# Fitting a minibinder to a LytR/AlgR response regulator

A proline, set in a loop between a lysine and a phenylalanine, is the landmark of this site on a LytR/AlgR family response regulator from Cyclobacterium. Nearby, a target helix presents leucines alongside acidic side chains.

Target sequence: MIRCLIIDDEPLAQDLLQDYLNDFPDIEVLGKFNDGFEAFKGIGELKPDLIFLDIEMPKITGFELLELLENPPKVIFTTAYDTYAIKAFELQAIDYLLKPFSKDRLAQAIQRVSIDEDNGSVTQSKMSKVREDIPKEGFLKRVVVKTGNKIEVLNASNIASFSADGDYVKINSDGKSYLKLGTMAYYEKMLDPQAFIRIHRSHLVNISTISKIEPYQKENYLIFLKDGAQLPVSKKGMVKLKKALRI

Starting minibinder, 93 residues: PSKERTLRILEEQRRAAPPEQARFLQRLMDFLRQVDDPHEVLYIAFVATHFLKKRVHAGRPLDDPRAAKALFSARFPEDLVRRLQEGLGIAYQ

Modelled complex:
């Protein structure tokens, strides 16, 4: 028995998928969700083996939802656009259903669930690998974070800094701190380099939040952020910072 | 599946849609009233609303005969493609 969720913001897509899945006796649909916030909660509570996950959802995307999951279930992506096929393949999803899909195409995807006993789960390591290239549609404009059981969406322009914290990145935005699994290298690559500067191996800073720069000891510097934070600047970081500020 | 539920979903989408899209959805609903099998109603609605979504996303006309034929012919027999396109107000060539 494969226990699955349907995660799609389109009622017709949910209805079609349910209708087709009714003919698969080894599949139990535990629930249907039409946004990523409720889906995140439902995955944690229902602990499905498989999710049918729409990539293009309002609020948060299917990929953004996966970023929040520590132990994601097996995934079959659904989408109207083939532009995500390479990314889905690199994440080793079970399959990738292009809308509108037929019942036969769905049957093929389900057959792969049985064959793939160990794979099809999307992990944070796989997500990091896929995102190491230059962004296809420009720089990240938002970052989704988890606080307890809640999801918050942070606008990149409101983020003051990212700081290394072990396997996590500490994100400071609007006077609050958040921890998210990830790497400094990822955010340095995916954020606008004219807005965010890597000033130190452990710190990436939004230029617009710098209030002043002061010498610290003979050859080093500290930056002060508008929220009162003080961050060290490496020698290489200072070169980058001077270029960005044109000083 | 229920034909009434599918038509209700389309009606909600029509009410929220801009005029050109609302006309497309109204024509789709009118066409689907002639279809008896609720499974077929649901599948036609799914395919046709995806056609609409793709055209809107691309900023392209909703009545393009070649675009409609390309998507619908991959999913439906030719006679249904012709009847569906005519019902939607899209020329069939």

At the start, the binder's third helix supplies most of the contacts, with Phe46 reaching from the landmark, target Pro100, to target Leu16. Each mutant is made from, and compared with, the best design so far, called the baseline. Residues belong to the binder unless marked as the target's. All structures and outcomes here are computed predictions, not measurements.

## Mutant 1

Do Leu42→Tyr and Tyr43→Arg improve or worsen predicted binding? They improve it.

On helix 3, Leu42 lies against target Asp15, Leu16 and Asp19. In a shifted pose, Tyr42 rests on target Leu12 and Leu16 and hydrogen-bonds to the former's backbone. Arg43 gives up tyrosine's contact with target Leu16 and only grazes target Pro100. The new bond may help, but neither replacement is tested alone. Both enter the baseline.

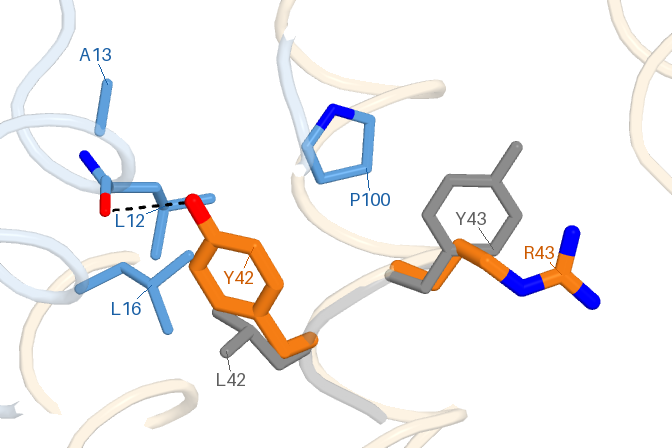
Leu42→Tyr and Tyr43→Arg, with the old binder overlaid on the new pose, old side chains gray, new ones orange, and target Leu12, Leu16 and Pro100 blue. Dashes in these pictures mark polar contacts in a single prediction; only those that persist from model to model count as bonds in the text.

## Mutant 2

What word describes the predicted effect of Phe46→Lys with Lys53→Tyr? Decline, and a large one.

In the baseline, Phe46 touches target Glu10, Lys99 and Pro100, while Lys53 forms a salt bridge with target Asp9. The mutant cannot be placed reliably, so its contacts are unknown. Losing either the nonpolar ring or the charge pair could be responsible.

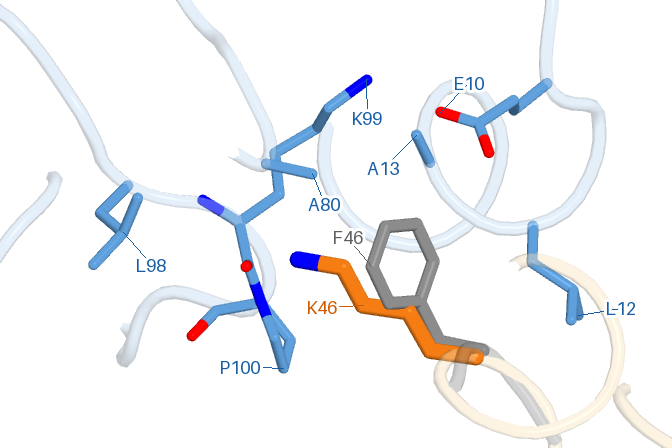
Phe46→Lys, overlaid on the earlier pose, near target Glu10, Lys99 and Pro100.

## Mutant 3

Is Phe46→Gln with Lys54→Val expected to enhance or reduce affinity? It is expected to reduce it sharply.

Gln46 still meets target Lys99 and Pro100 but loses target Glu10. Further along helix 3, Lys54 pairs with target Glu56 and hydrogen-bonds to target Tyr81, whereas valine, with no polar side-chain group, merely brushes that tyrosine. Either loss may matter.

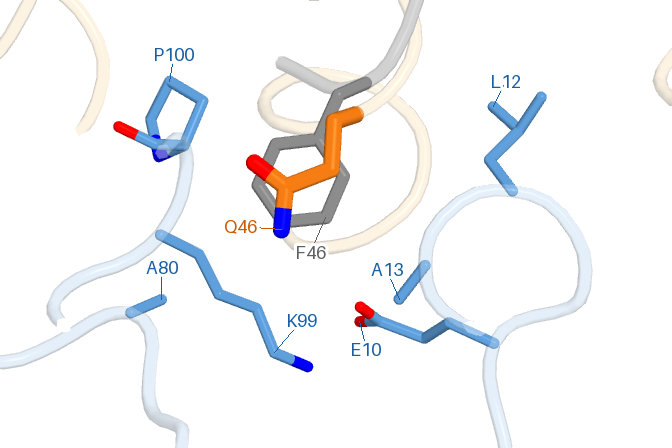
Phe46→Gln beside target Glu10, Lys99 and Pro100.

## Mutant 4

Does Tyr42→Glu help or harm modelled binding? It harms it greatly.

Glu42 keeps contact with target Leu16 but loses the packing and backbone bond at target Leu12, and the pose moves. Its negative charge also sits near target Asp19, so repulsion from this acidic helix is a likely contributor.

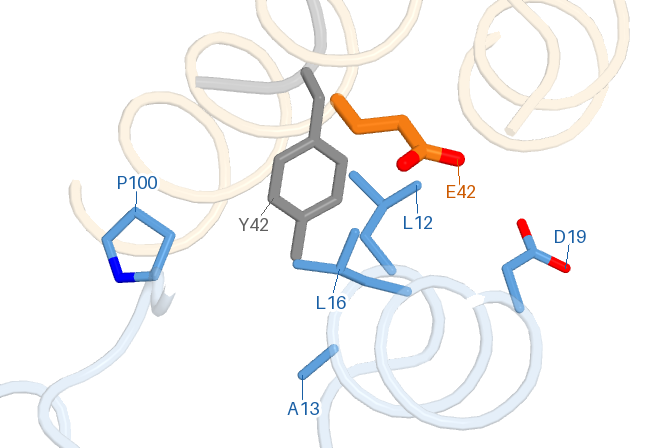
Tyr42→Glu with target Leu12, Leu16 and Asp19.

## Mutant 5

In brief, what do Arg5→Ala and Thr6→Tyr bring in predicted binding? A steep decline.

Both sit on helix 1. Arg5 forms salt bridges with target Asp15 and Asp19, while Thr6 hardly reaches target Leu12. No dependable pose emerges for the mutant. Removing the positive charge is a plausible cause, though the bulky tyrosine could also interfere.

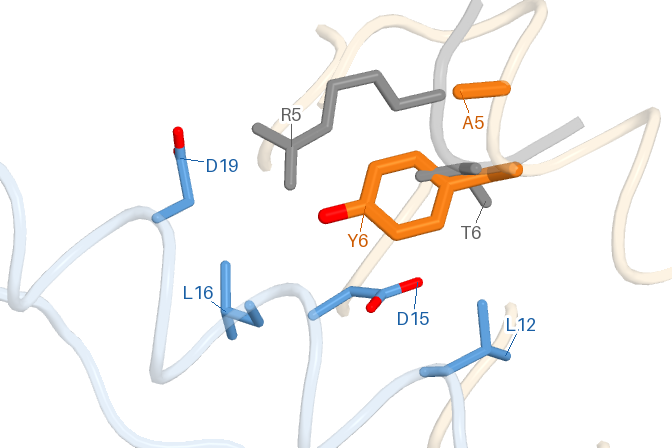
Arg5→Ala and Thr6→Tyr near target Leu12, Asp15 and Asp19.

## Mutant 6

Should Pro1→Val with Ala45→Met raise or lower affinity? It is expected to lower it substantially.

At the binder's tip, Pro1 rests on target Leu16 and Tyr20. Val1 meets target Asp15 and Leu16, and its backbone bonds to target Asp19. On helix 3, Ala45 grazes target Leu12, but Met45 finds no steady partner. The binder shifts, costing Ile9 its contacts with target Pro11 and Asp15, and Tyr42 its hydrogen bond. These losses may outweigh the gains.

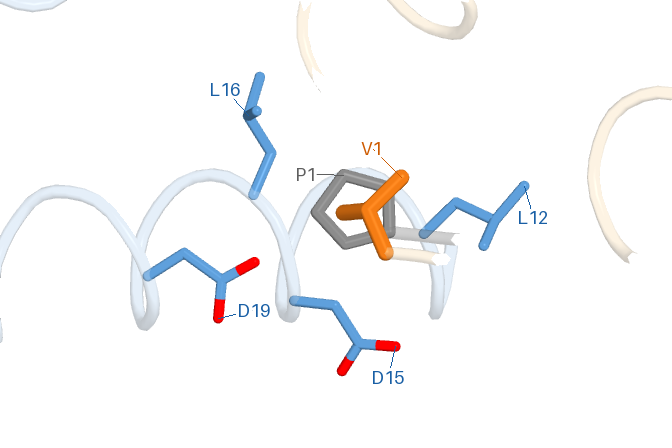
Pro1→Val, with the old binder overlaid on the new pose, near target Asp15, Leu16 and Asp19.

## Mutant 7

Do Arg43→Lys and Ala45→Asn improve or worsen computed binding? They worsen it.

Lys43 does more than arginine, hydrogen-bonding to target Tyr20 and settling against target Pro100. Asn45, however, lacks even alanine's light touch on target Leu12. The pose moves, and Ile9 and Tyr42 suffer the same losses as in mutant 6, which suggests that a local gain can be undone elsewhere.

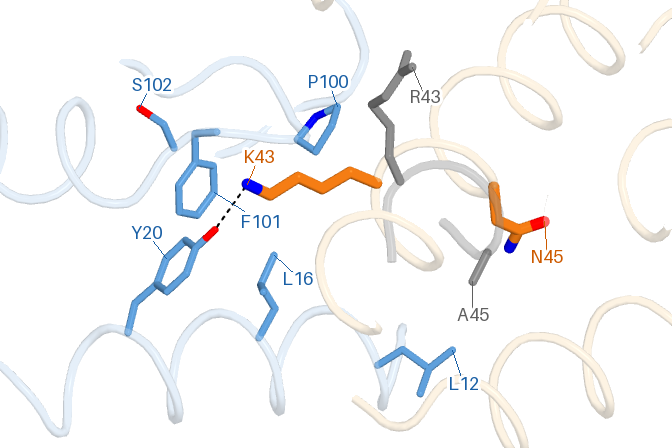
Arg43→Lys and Ala45→Asn with target Leu12, Tyr20 and Pro100.

## Mutant 8

How would you sum up the predicted effect of Ala45→Met alone? A large decline.

Like alanine, methionine only skims target Leu12, yet the binder shifts and the same Ile9 and Tyr42 contacts disappear. This replacement is therefore enough to do harm without Pro1→Val. The longer side chain probably disturbs how helix 3 sits on the target.

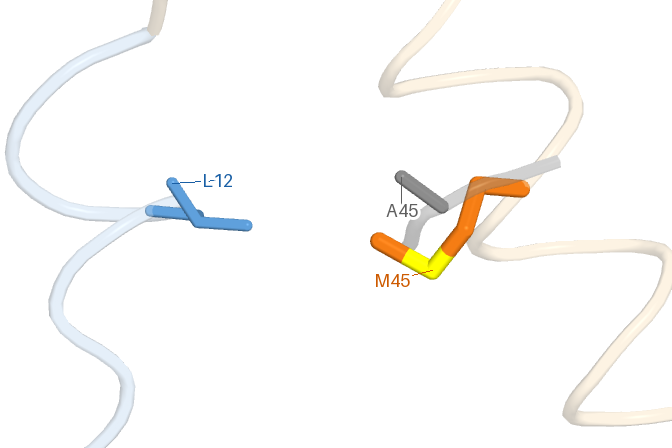
Ala45→Met beside target Leu12.

## Mutant 9

Is Phe46→Ile with Lys53→Asn expected to strengthen or weaken binding? It is expected to weaken it greatly.

Ile46 keeps target Lys99 and Pro100 and trades target Glu10 for target Leu12 and Ala13. The shorter, neutral Asn53 loses the salt bridge to target Asp9 and scarcely reaches target Glu10. Isoleucine's contacts do not explain the drop; the missing charge or losses elsewhere might.

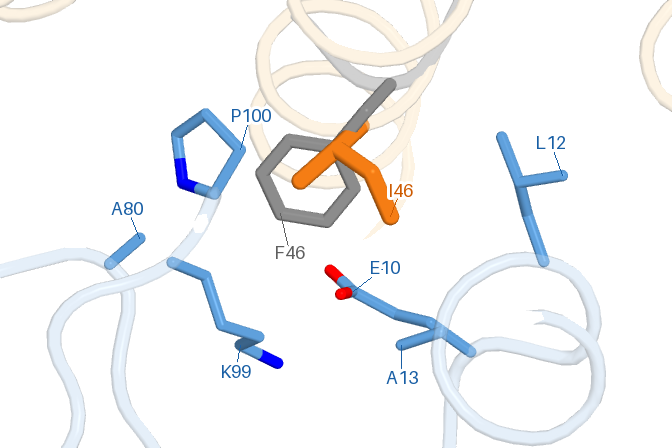
Phe46→Ile among target Leu12, Ala13, Lys99 and Pro100.

## Mutant 10

Do Tyr42→Leu and Phe46→Trp make predicted binding better or worse? Better.

Leu42 gives up tyrosine's hydrogen bond and returns to target Asp15, Leu16 and Asp19. Trp46 leaves target Glu10, keeps target Lys99 and Pro100, and adds target Leu12, Ala13, Leu16 and Phe101. Its larger ring seems suited to the nonpolar surface between helix and loop. As the pose shifts, His39 bonds to target Asp19 and Arg43 meets target Tyr20. Credit cannot be divided, and both replacements join Arg43 in the baseline.

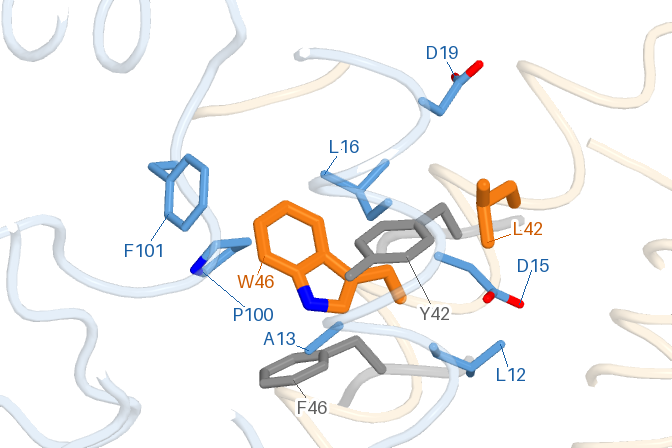
Phe46→Trp and Tyr42→Leu with target Leu12, Leu16, Asp19, Pro100 and Phe101.

## Mutant 11

What is the modelled consequence of His50→Gln? Improvement.

His50, on helix 3, lies against target Ala80, Lys99 and Pro100 and bonds to that lysine's backbone. Gln50 stays against target Lys99 and Pro100 but hydrogen-bonds to target Glu10 instead, while Lys54 gains a bond to the backbone of target Ala80. The flexible amide may fit this polar edge better, even though Lys53 now lies near the like charge of target Lys99. Gln50 is carried forward.

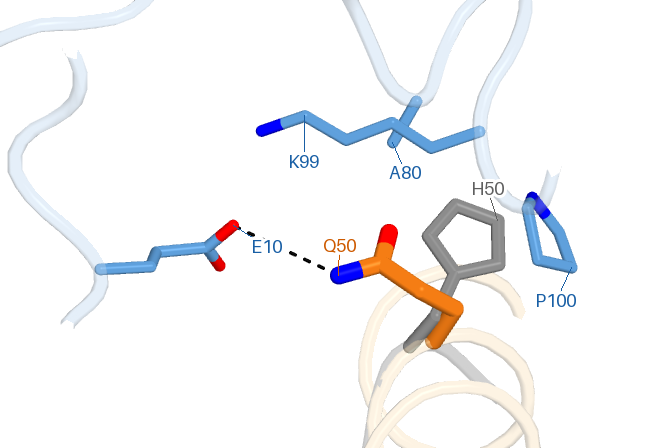
His50→Gln among target Glu10, Ala80, Lys99 and Pro100.

## Mutant 12

Is Ala45→Tyr expected to enhance or reduce affinity? A large reduction is expected.

Ala45 makes only glancing contact with target Leu12, and with tyrosine there the binder has no trustworthy placement. The ring may be hard to accommodate, but there are no contacts to confirm this.

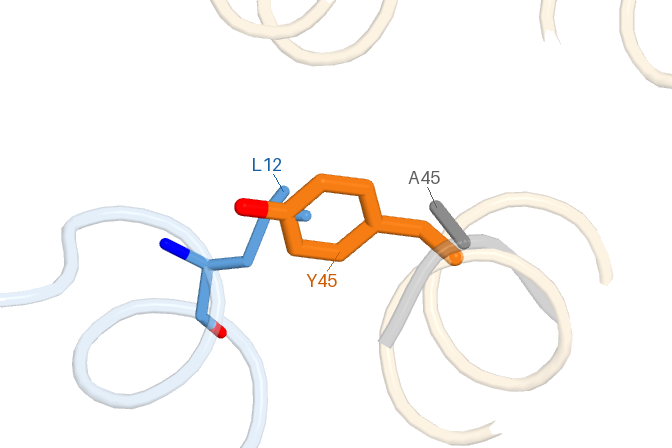
Ala45→Tyr, overlaid on the earlier pose, beside target Leu12.

## Mutant 13

Do Leu42→His and Lys53→Pro improve or worsen predicted binding? They worsen it severely.

His42 keeps target Leu16 and bonds to the backbone of target Leu12, but leaves target Asp15 and Asp19. Pro53 loses lysine's salt bridge with target Glu10 and its contacts with target Ala80 and Tyr81, and the pose changes. Proline may also distort helix 3, although its share of the damage is unknown.

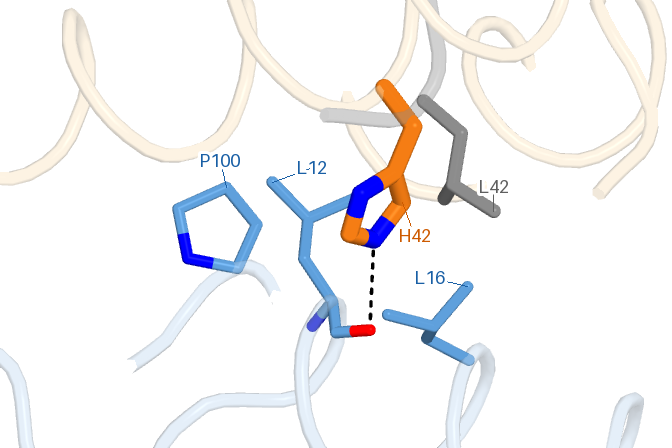
Leu42→His, with the old binder overlaid on the new pose, near target Leu12, Leu16 and Pro100.

## Mutant 14

What change in computed binding follows His39→Arg with Trp46→Phe? Essentially none.

Early in helix 3, Arg39 exchanges a hydrogen bond to target Asp19 for salt bridges with target Asp19 and Asp23, while approaching the positive target Lys103. Phe46 lacks tryptophan's reach to target Leu12 and Phe101. The effects may cancel, or both may be small. The baseline stays.

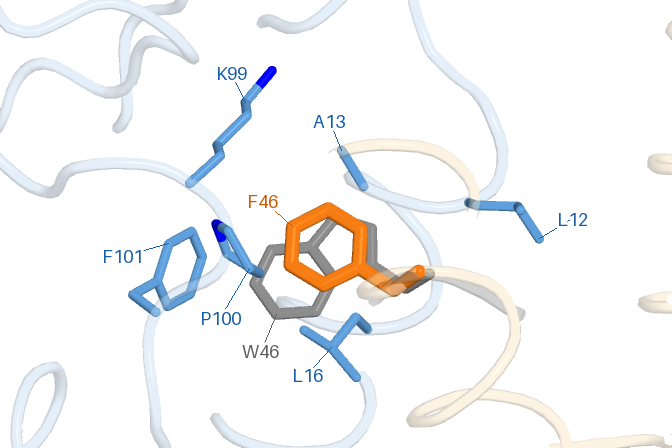
Trp46→Phe with target Leu12, Leu16, Pro100 and Phe101.

## Mutant 15

Should Ala45→Trp raise or lower affinity? It is expected to lower it.

Trp45 turns alanine's faint touch into packing against target Leu12 and Ala13. Trp46 loses those very residues, however, and Gln50 loses its bond to target Glu10. The neighbouring rings appear to compete for one surface.

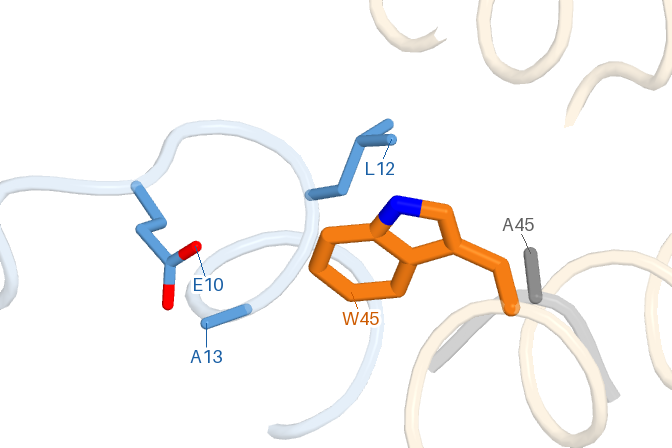
Ala45→Trp near target Glu10, Leu12 and Ala13.

## Mutant 16

Do Lys53→Gln and Arg75→Asn help or harm predicted binding? Neither; the pair looks neutral.

Gln53 loses the salt bridge to target Glu10 but also removes a positive charge near target Lys99, perhaps an even trade. On helix 4, Arg75 bonds to the backbone of target Pro100 and leans on target Phe101, whereas Asn75 just grazes the proline. These contacts seem dispensable in this combination, and the baseline is unchanged.

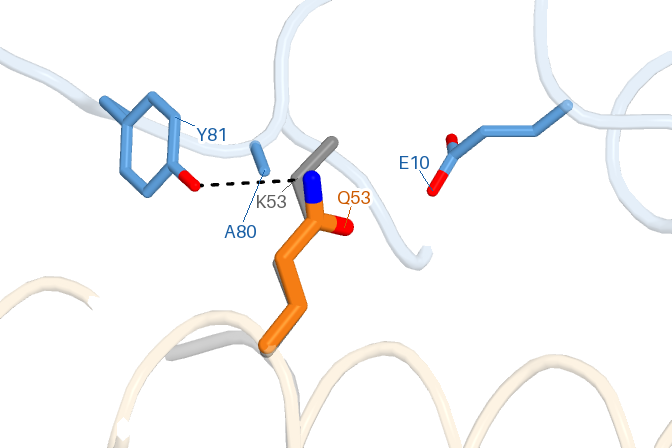
Lys53→Gln with target Glu10, Ala80 and Tyr81.

## Mutant 17

Which word fits the predicted effect of Pro1→Ile with Gln50→Phe? Decline.

Ile1 touches target Asp19 just as proline does. Phe50 lies against target Ala80, Lys99 and Pro100 but cannot hydrogen-bond to target Glu10, and Lys54 loses its bond to target Ala80. The lost polar contacts point toward position 50, though that replacement is not tested alone.

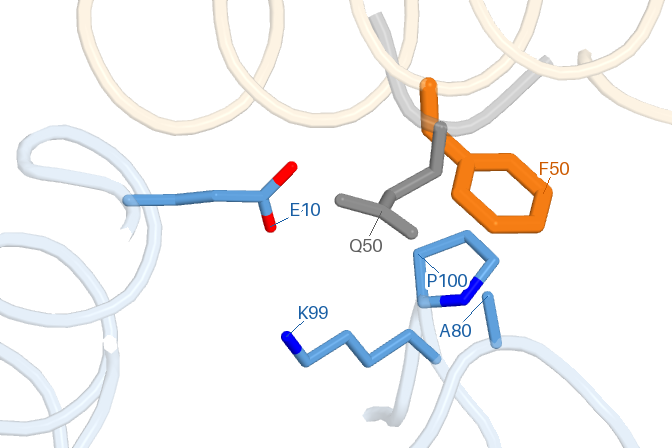
Gln50→Phe among target Glu10, Ala80, Lys99 and Pro100.

## What this target wants

The best design is mutant 11, which carries Tyr43→Arg, Phe46→Trp and His50→Gln. It is predicted to bind far better than the start, with a confidently modelled interface.

Final sequence: PSKERTLRILEEQRRAAPPEQARFLQRLMDFLRQVDDPHEVLRIAWVATQFLKKRVHAGRPLDDPRAAKALFSARFPEDLVRRLQEGLGIAYQ

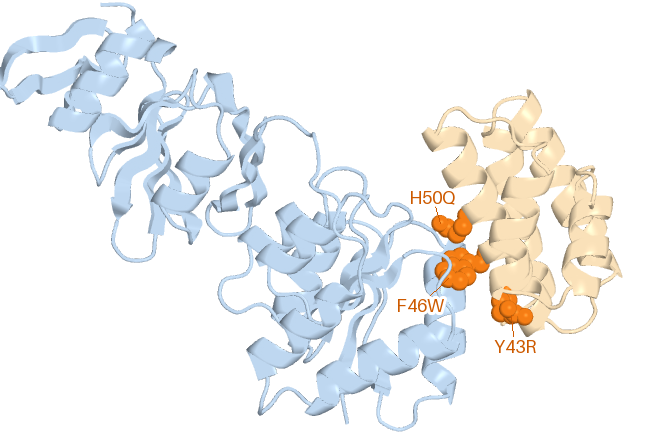
The final complex, with the target pale blue, the binder pale orange, and side chains that differ from the start as orange spheres.

The predictions favor an interface built on helix 3, with an aromatic residue at 46 bridging the target's leucine-bearing helix and its Pro100 loop. Tryptophan reaches furthest, although phenylalanine does about as well when paired with Arg39. Leucine or tyrosine at 42 covers target Leu16, and glutamine at 50 offers a hydrogen bond to target Glu10. At 45 they favor alanine, since every mutant with something larger there fares worse.

Around this core, the favored design sets Arg5 and His39 against target Asp15 and Asp19, Ile9 against target Pro11 and Leu12, Arg43 against target Leu16 and Tyr20, and Lys54 against the target's loop backbone. Lys53 and Arg75 can together give way to neutral amides.

The predictions argue against a negative charge at 42 and added bulk at 45. Less certainly, because the evidence comes from paired replacements, they also disfavor a nonaromatic residue at 46, phenylalanine at 50, proline within helix 3, and removing the positive charge at 5 or 54.